# Tuning a minibinder against a peptidase S24 family protein

The target is a Peptidase S24/S26A/S26B/S26C domain-containing protein from Nitrosomonadales.

Target sequence: MLLSDLILKQRLDHWGIGSDSDVARHTVREPAQPPFGFVLVPRYDVAASMGNGAVIHSEQVVDHLAFREEWVRTELGANPKNLVLISAIGDSMEPTLRAGDLLLIDRSTAGVKQDAIYAFATNNELRVKRMQLRMDGSVVVKSDNPQYDPETLSADIASALHIVGRVVWSGRRM

Starting minibinder: SEEKLEEFKKEHEKYADELIERAKKHPEYIFEEIFMEFQFFKYNYADPDISAEEIVDKFLDIMAPTLDKIKEVLEALKQ

Backbone model:
Amino acid sequence: MLLSDLILKQRLDHWGIGSDSDVARHTVREPAQPPFGFVLVPRYDVAASMGNGAVIHSEQVVDHLAFREEWVRTELGANPKNLVLISAIGDSMEPTLRAGDLLLIDRSTAGVKQDAIYAFATNNELRVKRMQLRMDGSVVVKSDNPQYDPETLSADIASALHIVGRVVWSGRRM
Amino acid sequence: SEEKLEEFKKEHEKYADELIERAKKHPEYIFEEIFMEFQFFKYNYADPDISAEEIVDKFLDIMAPTLDKIKEVLEALKQ
């Protein structure tokens, strides 16, 4: 953990905000400053984060990628400060997403407000599914892989779901 | 620079209400949410030549109004 991270953690005690989360074994290097017109988006190791009972943990930052700020704002319609990168796990979103795909997650919303692919936490497990908002406020949770059955969540259950964010972009190493 | 800090402040203000709502719904994750915003601030807005303590001071100067509201939320949830 970097010195500034430790100082912030201590200072947050003033607001009653704290974490005794297990310390990640990975060392995060200080990032280079972004080139003009670019922003740096942190990439997280989700598997290690879930082992600590948190979906995303600051000490699990593996790397960062640079994106042109204007592209993020205009083409993705996202605020760069709300973006994180994770790797896709499993096969439930095949053929749309494959294991190892990089996913850009826009954390700016905690609810399903449009039909899209969302990352969400349940039982300390990160999941990525397509969600369809119905007119009665219920949400249909779909896997793009037809081997998996859809599930409909009532409006009350859907509103309580821990949405990490909306998947706004994916990249795949070929 | 002061321009970068003001830019971050404006961007944070757009998100502040959402962060407060996340604290109400999922108080167990609020530390991680704030810490992730700090990483983004540190990587993209903070002057690379200032001390660790000064980076935190500048971040918290911007965040304090939102953190005050989150403190109220967390205290209300205890009872």
């Amino acid at each position: 953990m970097l010195l500034s991270d430790l100082i912030l953690k201590q200072r947050l005690d003033h607001w009653g905000i704290g974490s005794d989360s297990d310390v990640a074994r990975h060392t995060v290097r200080e990032p280079a400053q972004p080139p003009f017109g670019f922003v740096l988006v942190p990439r997280y190791d989700v598997a290690a984060s879930m082992g600590n009972g948190a979906v995303i943990h600051s000490e699990q930052v593996v790397d960062h990628l640079a994106f042109r700020e204007e592209w993020v704002r205009t083409e993705l319609g996202a605020n760069p400060k709300n973006l994180v990168l994770i790797s896709a796990i499993g096969d439930s979103m095949e053929p749309t997403l494959r294991a190892g795909d990089l996913l850009l997650i826009d954390r700016s919303t905690a609810g399903v407000k449009q039909d899209a692919i969302y990352a969400f936490a349940t039982n300390n497990e990160l999941r990525v599914k397509r969600m369809q908002l119905r007119m009665d406020g219920s949400v249909v949770v779909k896997s793009d892989n037809p081997q998996y059955d859809p599930e409909t969540l009532s409006a009350d259950i859907a509103s309580a779901l821990h949405i990490v964010g909306r998947v706004v972009w994916s990249g795949r190493r070929m | 620079s002061e321009e970068k800090l003001e830019e971050f402040k404006k961007e944070h203000e757009k998100y502040a209400d959402e962060l407060i709502e996340r604290a109400k719904k999922h108080p167990e994750y609020i530390f991680e949410e704030i810490f992730m915003e700090f990483q983004f601030f540190k990587y993209n807005y903070a002057d690379p030549d200032i001390s660790a303590e000064e980076i935190v001071d500048k971040f918290l100067d911007i965040m304090a109004p939102t953190l005050d509201k989150i403190k109220e939320v967390l205290e209300a949830l205890k009872q």

All structures and binding effects here are computed rather than measured, so they may be mistaken.

## Design 1: L74Y

L74Y ranks about the same as the starting sequence, which remains the parent. Leu74, in the binder's third helix, only grazes the target's Trp15, Gly16 and Ile17. The larger tyrosine ring gets no better purchase on them.

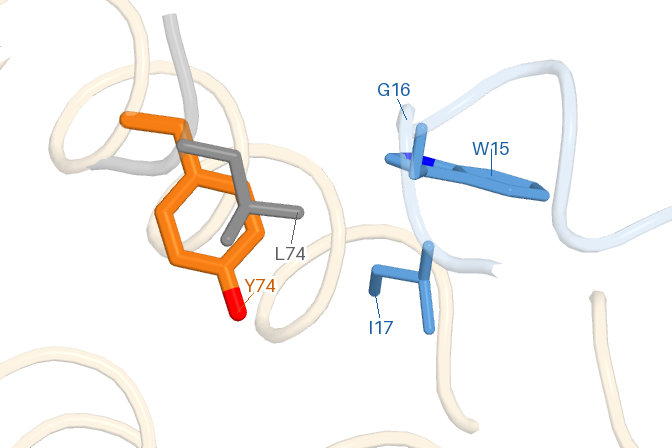
L74Y beside target Trp15, Gly16 and Ile17, with the old side chain in gray, the new one in orange and target residues in blue. These views use one predicted model apiece and draw its polar contacts as dashes; the description keeps to bonds found in a majority of the models.

## Design 2: E11D

E11D leaves predicted binding essentially unchanged and is not kept. In the first helix, Glu11 forms a salt bridge with target Arg73 and a hydrogen bond with Asn79. The shorter aspartate gives up the hydrogen bond but keeps the bridge, which may be the more important contact.

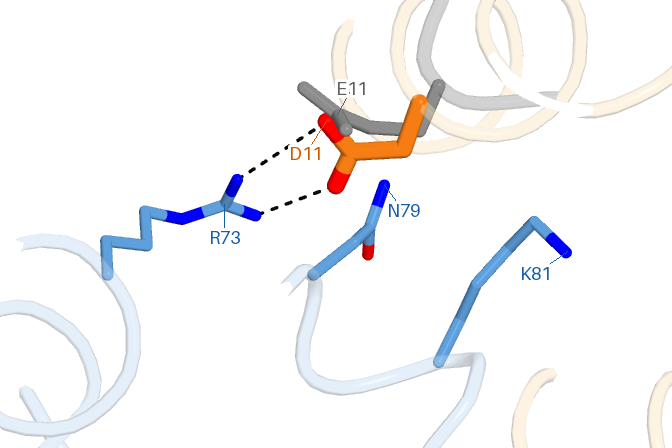
E11D with target Arg73, Asn79 and Lys81.

## Design 3: E32Q

E32Q ranks better and becomes the parent sequence. Glu32, in the second helix, hydrogen-bonds to target Ser21 and rests against Ala54, Ile56 and His57. Glutamine lies against Ser58 instead, while the backbone of binder Ala46 gains a hydrogen bond to target Gln33. Shedding a charge that has no salt-bridge partner may help, since such charges are costly to bury.

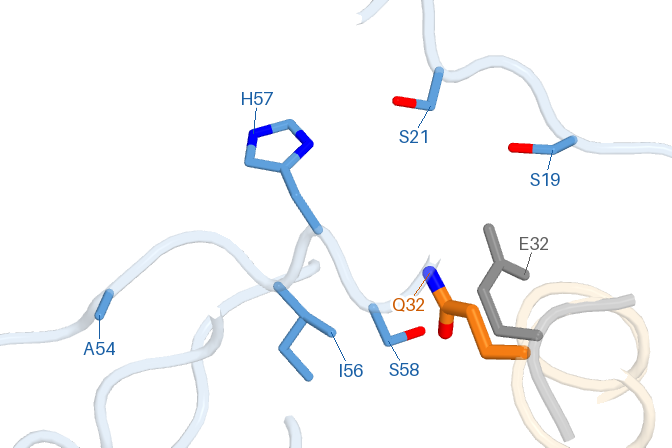
E32Q among target Ser21, Ala54, Ile56, His57 and Ser58.

## Design 4: Y29V/E37V/F38M/Q39R

Y29V/E37V/F38M/Q39R is a far poorer predicted binder and is discarded. In the parent's second helix, Tyr29 leans on target His162, Glu37 pairs with Lys81, Phe38 covers Ser4 and Leu8, and Gln39 hydrogen-bonds to Asp5. The variant cannot be placed reliably on the target, so its contacts are unknown. Removing two aromatic rings and an acid together may be too much, but no single mutation can be blamed.

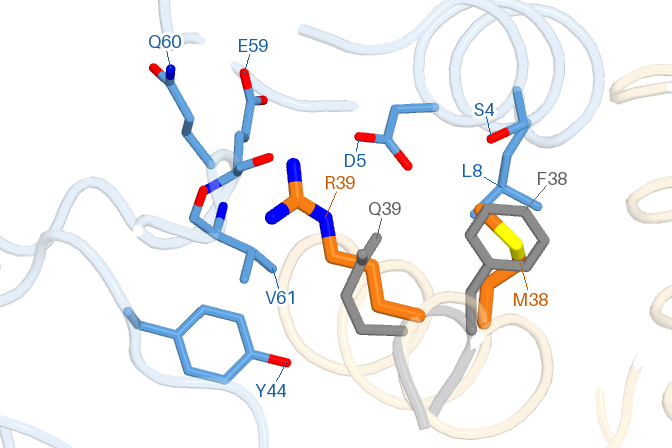
Q39R and F38M laid onto the parent's pose, near target Ser4, Asp5, Leu8 and Val61.

## Design 5: E37D/Q39E

E37D/Q39E is predicted to bind more tightly, and both mutations carry forward. Where binder Glu37 pairs with target Lys81, Asp37 reaches both Lys81 and Arg107. Binder Glu39 stays against target Pro42 and Val61 but swaps glutamine's hydrogen bond to Asp5 for one to His64. The new polar contacts plausibly outweigh having Glu39 near the like-charged Asp5, though either mutation could drive the gain.

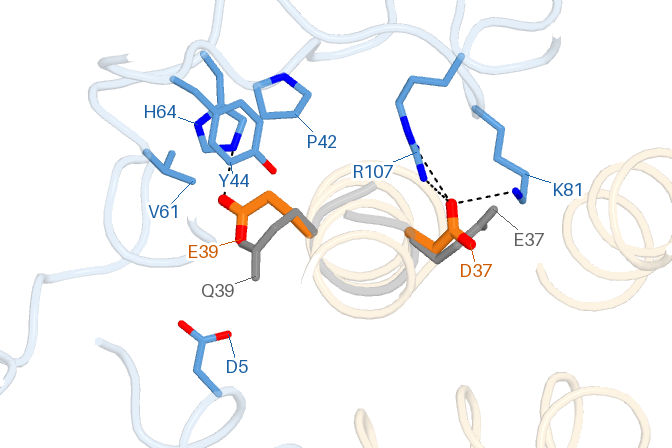
Q39E and E37D with target Asp5, His64, Lys81 and Arg107.

## Design 6: E11F

E11F ranks worse, so the parent keeps its glutamate. Phenylalanine lies against target Asn79 and Lys81 but can form neither the salt bridge to Arg73 nor the hydrogen bond to Asn79. Since aspartate is tolerated here, the negative charge is probably what counts.

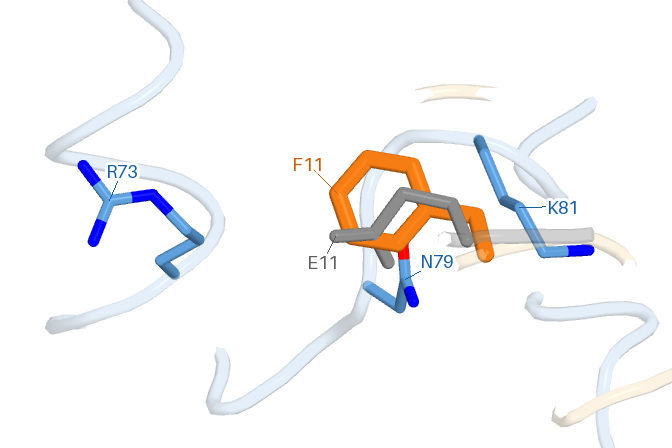
E11F beside target Arg73, Asn79 and Lys81.

## Design 7: H12Q

H12Q makes no real difference to the ranking and is dropped. His12, in the first helix, rests on target Lys81, whereas glutamine hardly reaches it. That contact appears to contribute little.

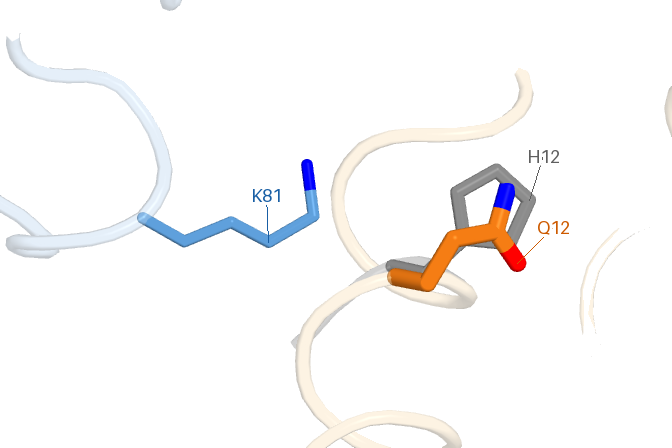
H12Q next to target Lys81.

## Design 8: D57E

D57E is a better predicted binder and takes over as the parent sequence. Both acids form a salt bridge from the third helix to target Arg11, and glutamate's extra methylene may allow a more comfortable geometry. Elsewhere, binder His26 gains contact with target Leu161, and binder Lys71 regains a hydrogen bond to the target's His14 backbone.

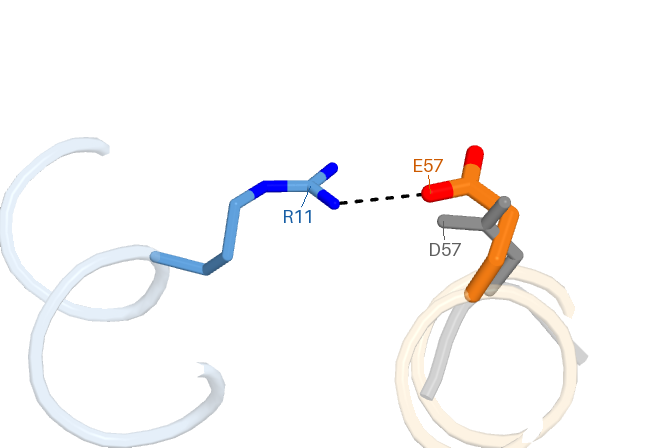
D57E with target Arg11.

## Design 9: H26N

H26N ranks level with the parent and is not adopted here. His26, in the loop after the first helix, hydrogen-bonds to the backbone of target Ala160 and Leu161. Asparagine keeps only a contact with His162, suggesting that those bonds are dispensable.

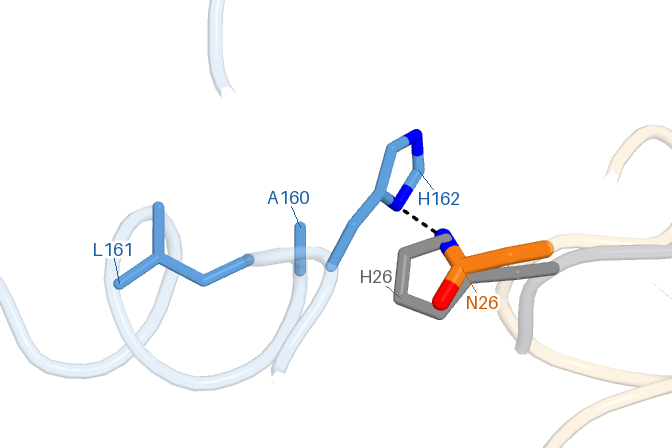
H26N near target Ala160, Leu161 and His162.

## Design 10: K25N

With K25N, predicted binding holds steady and the parent stays. Lys25 reaches from the end of the first helix to the backbone of target Ala110 and Ser159, while the shorter asparagine makes no lasting contact. Hydrogen bonds from a flexible lysine may be worth little when water can replace them.

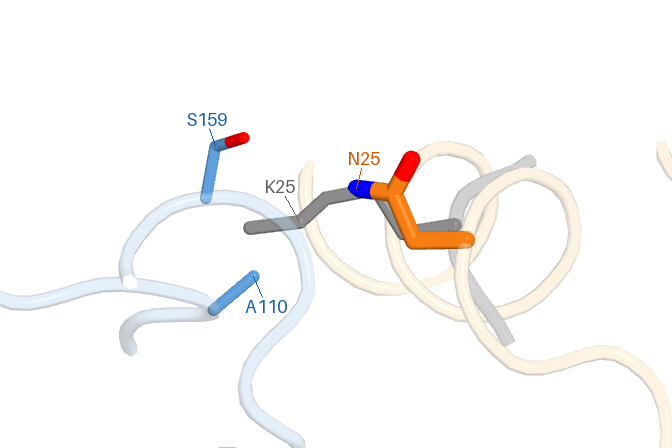
K25N with target Ala110 and Ser159.

## Design 11: I55E

I55E ranks about the same and is set aside. Ile55, in the third helix, has no consistent partner, while glutamate forms a salt bridge with target Arg29 and a hydrogen bond with Ser4. Binder Lys42 loses its own bond to Ser4, however, which may offset the new contacts.

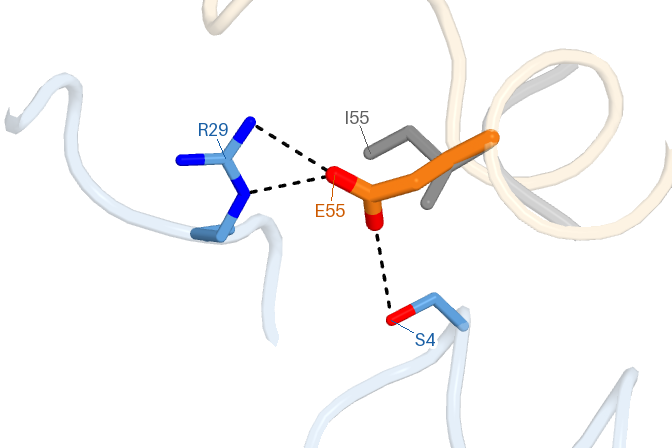
I55E beside target Ser4 and Arg29.

## Design 12: A46V

A46V neither helps nor hurts the ranking, and alanine stays. This residue, in the loop after the second helix, only brushes target Gln33. Valine finds no stable contact, so the extra bulk seems to have nothing to fill.

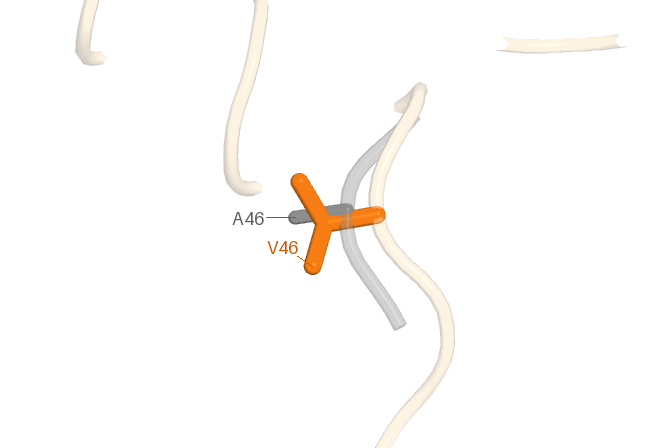
A46V, with no target residue close enough to be drawn.

## Design 13: E11Y/Y15L/K25N/F35I

E11Y/Y15L/K25N/F35I is predicted to bind more weakly and is not kept. Binder Tyr11 lacks the salt bridge to target Arg73, and Leu15 keeps tyrosine's contact with Ser108 but not Asn82. In the second helix, Phe35 spreads across target Asp5, Leu8, Lys9, Leu12 and Ser58, whereas isoleucine merely skims Leu8 and His57. K25N alone is neutral, so the lost charge and thinner packing are likelier causes.

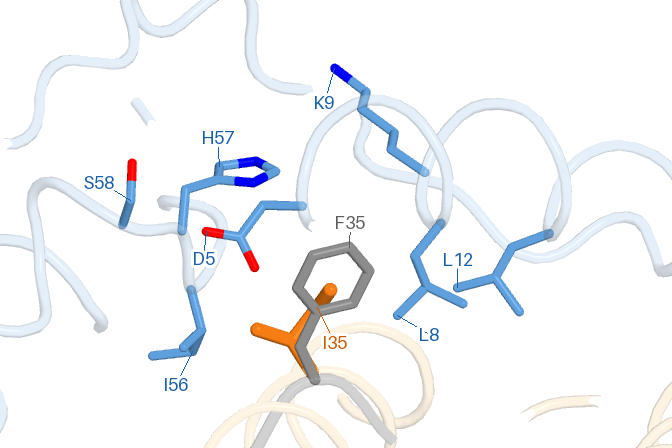
F35I with target Asp5, Leu8, Lys9, Leu12, His57 and Ser58.

## Design 14: Y15F/R22Q/Y43F/E57L

Y15F/R22Q/Y43F/E57L ranks far worse, leaving the parent in place. The binder shifts on the target. Its Arg22, in the first helix, normally hydrogen-bonds to the backbone of target Arg107, Thr109, Ile163 and Val164, but glutamine holds only Arg107. Binder Leu57 forfeits the Arg11 salt bridge. Both new phenylalanines still touch the target, so suspicion falls on the lost polar anchors, though neither loss is tested alone.

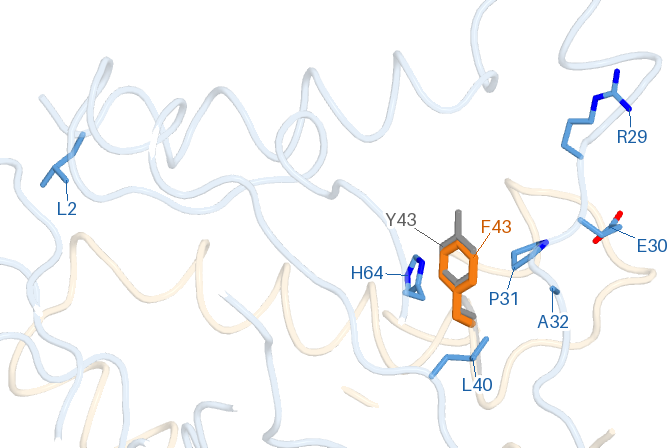
Y43F near target Pro31, Leu40 and His64.

## Design 15: H26N/F31I/F35L/K58D

H26N/F31I/F35L/K58D is a far better predicted binder and becomes the parent sequence. Binder Phe31 spans target Lys9, Leu12 and Ile17 through Ser19, while isoleucine touches only Gly18. Binder Leu35 keeps part of phenylalanine's footprint, on target Leu8, Lys9 and Ser58. Asn26 again rests on target His162, and position 58 makes no steady contact as either lysine or aspartate.

The mutated residues touch less of the target, so their contacts do not explain the gain. Smaller side chains may let the second helix settle better, and binder Glu18 does gain a salt bridge to target Lys113. H26N alone is neutral, and the other mutations cannot be separated.

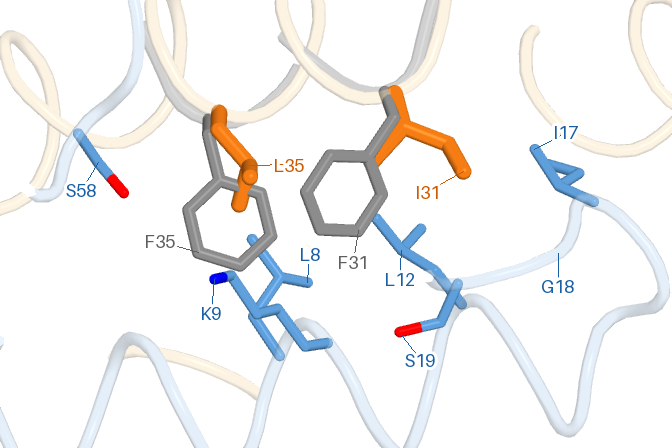
F35L and F31I with target Leu8, Lys9, Leu12, Gly18 and Ser58.

## Design 16: Y15M/Q32N/L35V/F59Y

Y15M/Q32N/L35V/F59Y is predicted to bind far more weakly and is discarded. Binder Val35 keeps target Lys9 but loses Leu8 and Ser58, and Asn32 slips back from target His57. Binder Met15 trades tyrosine's contacts with Asn79 and Ser108 for Asn82 and Arg107, while Tyr59 still meets target Leu8. The binder's Glu11 and Glu18 also lose their bridges to Arg73 and Lys113. Like isoleucine earlier, valine may be poorly shaped for position 35, although neither is tested alone.

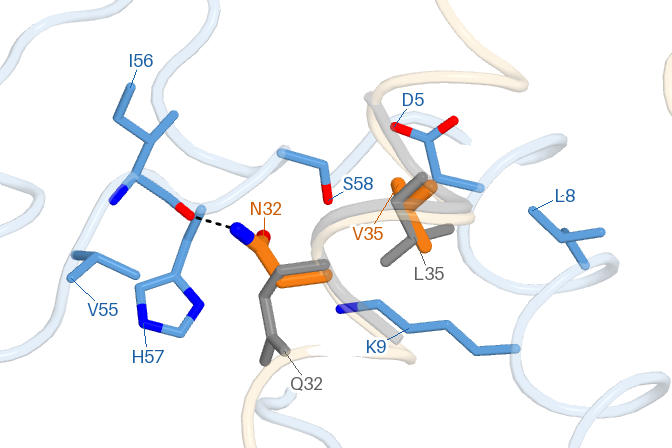
L35V and Q32N with target Leu8, Lys9, His57 and Ser58.

## What this target wants from a binder

The best sequence is design 15, which ranks far above the start and has a confidently predicted interface. It carries H26N/F31I/E32Q/F35L/E37D/Q39E/D57E/K58D.

Final minibinder: SEEKLEEFKKEHEKYADELIERAKKNPEYIIQEILMDFEFFKYNYADPDISAEEIVEDFLDIMAPTLDKIKEVLEALKQ

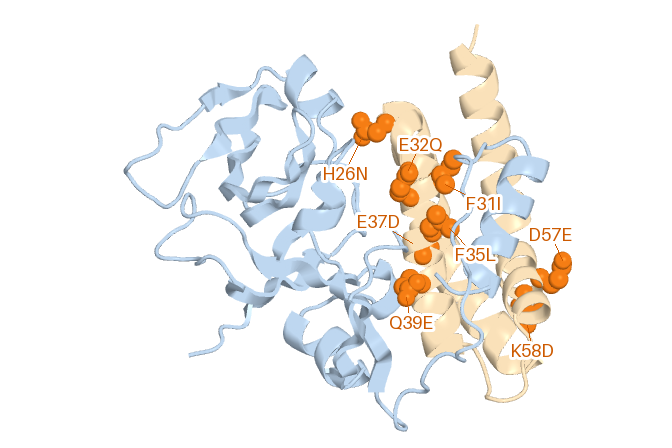
The final complex, with the target in pale blue, the binder in pale orange and side chains that differ from the start as orange spheres.

The predictions favor a hydrophobic face against the target's Leu8, Leu12, Trp15 and Ile17, supplied by binder Ile34, Leu35, Phe38, Val56, Phe59, Leu60 and Leu67. Bigger is not always better, since the best design has isoleucine at 31 and leucine at 35.

Around that face, they favor acids opposite the target's arginines: glutamate or aspartate at 11 for Arg73, Glu33 and Asp37 for Arg107, and glutamate at 57 for Arg11. They also favor neutral glutamine at 32, Glu39 (alongside Asp37) reaching target His64, and probably Arg22 for its hold on the target backbone.

The predictions argue against an aromatic residue at binder position 11. More tentatively, because these mutations come in groups, they discourage branching at the beta carbon of residue 35, removing the acids at 37 and 57, and replacing Tyr15, Tyr29 or Phe38. The single mutations tried at 12, 25, 26, 46, 55 and 74 change little.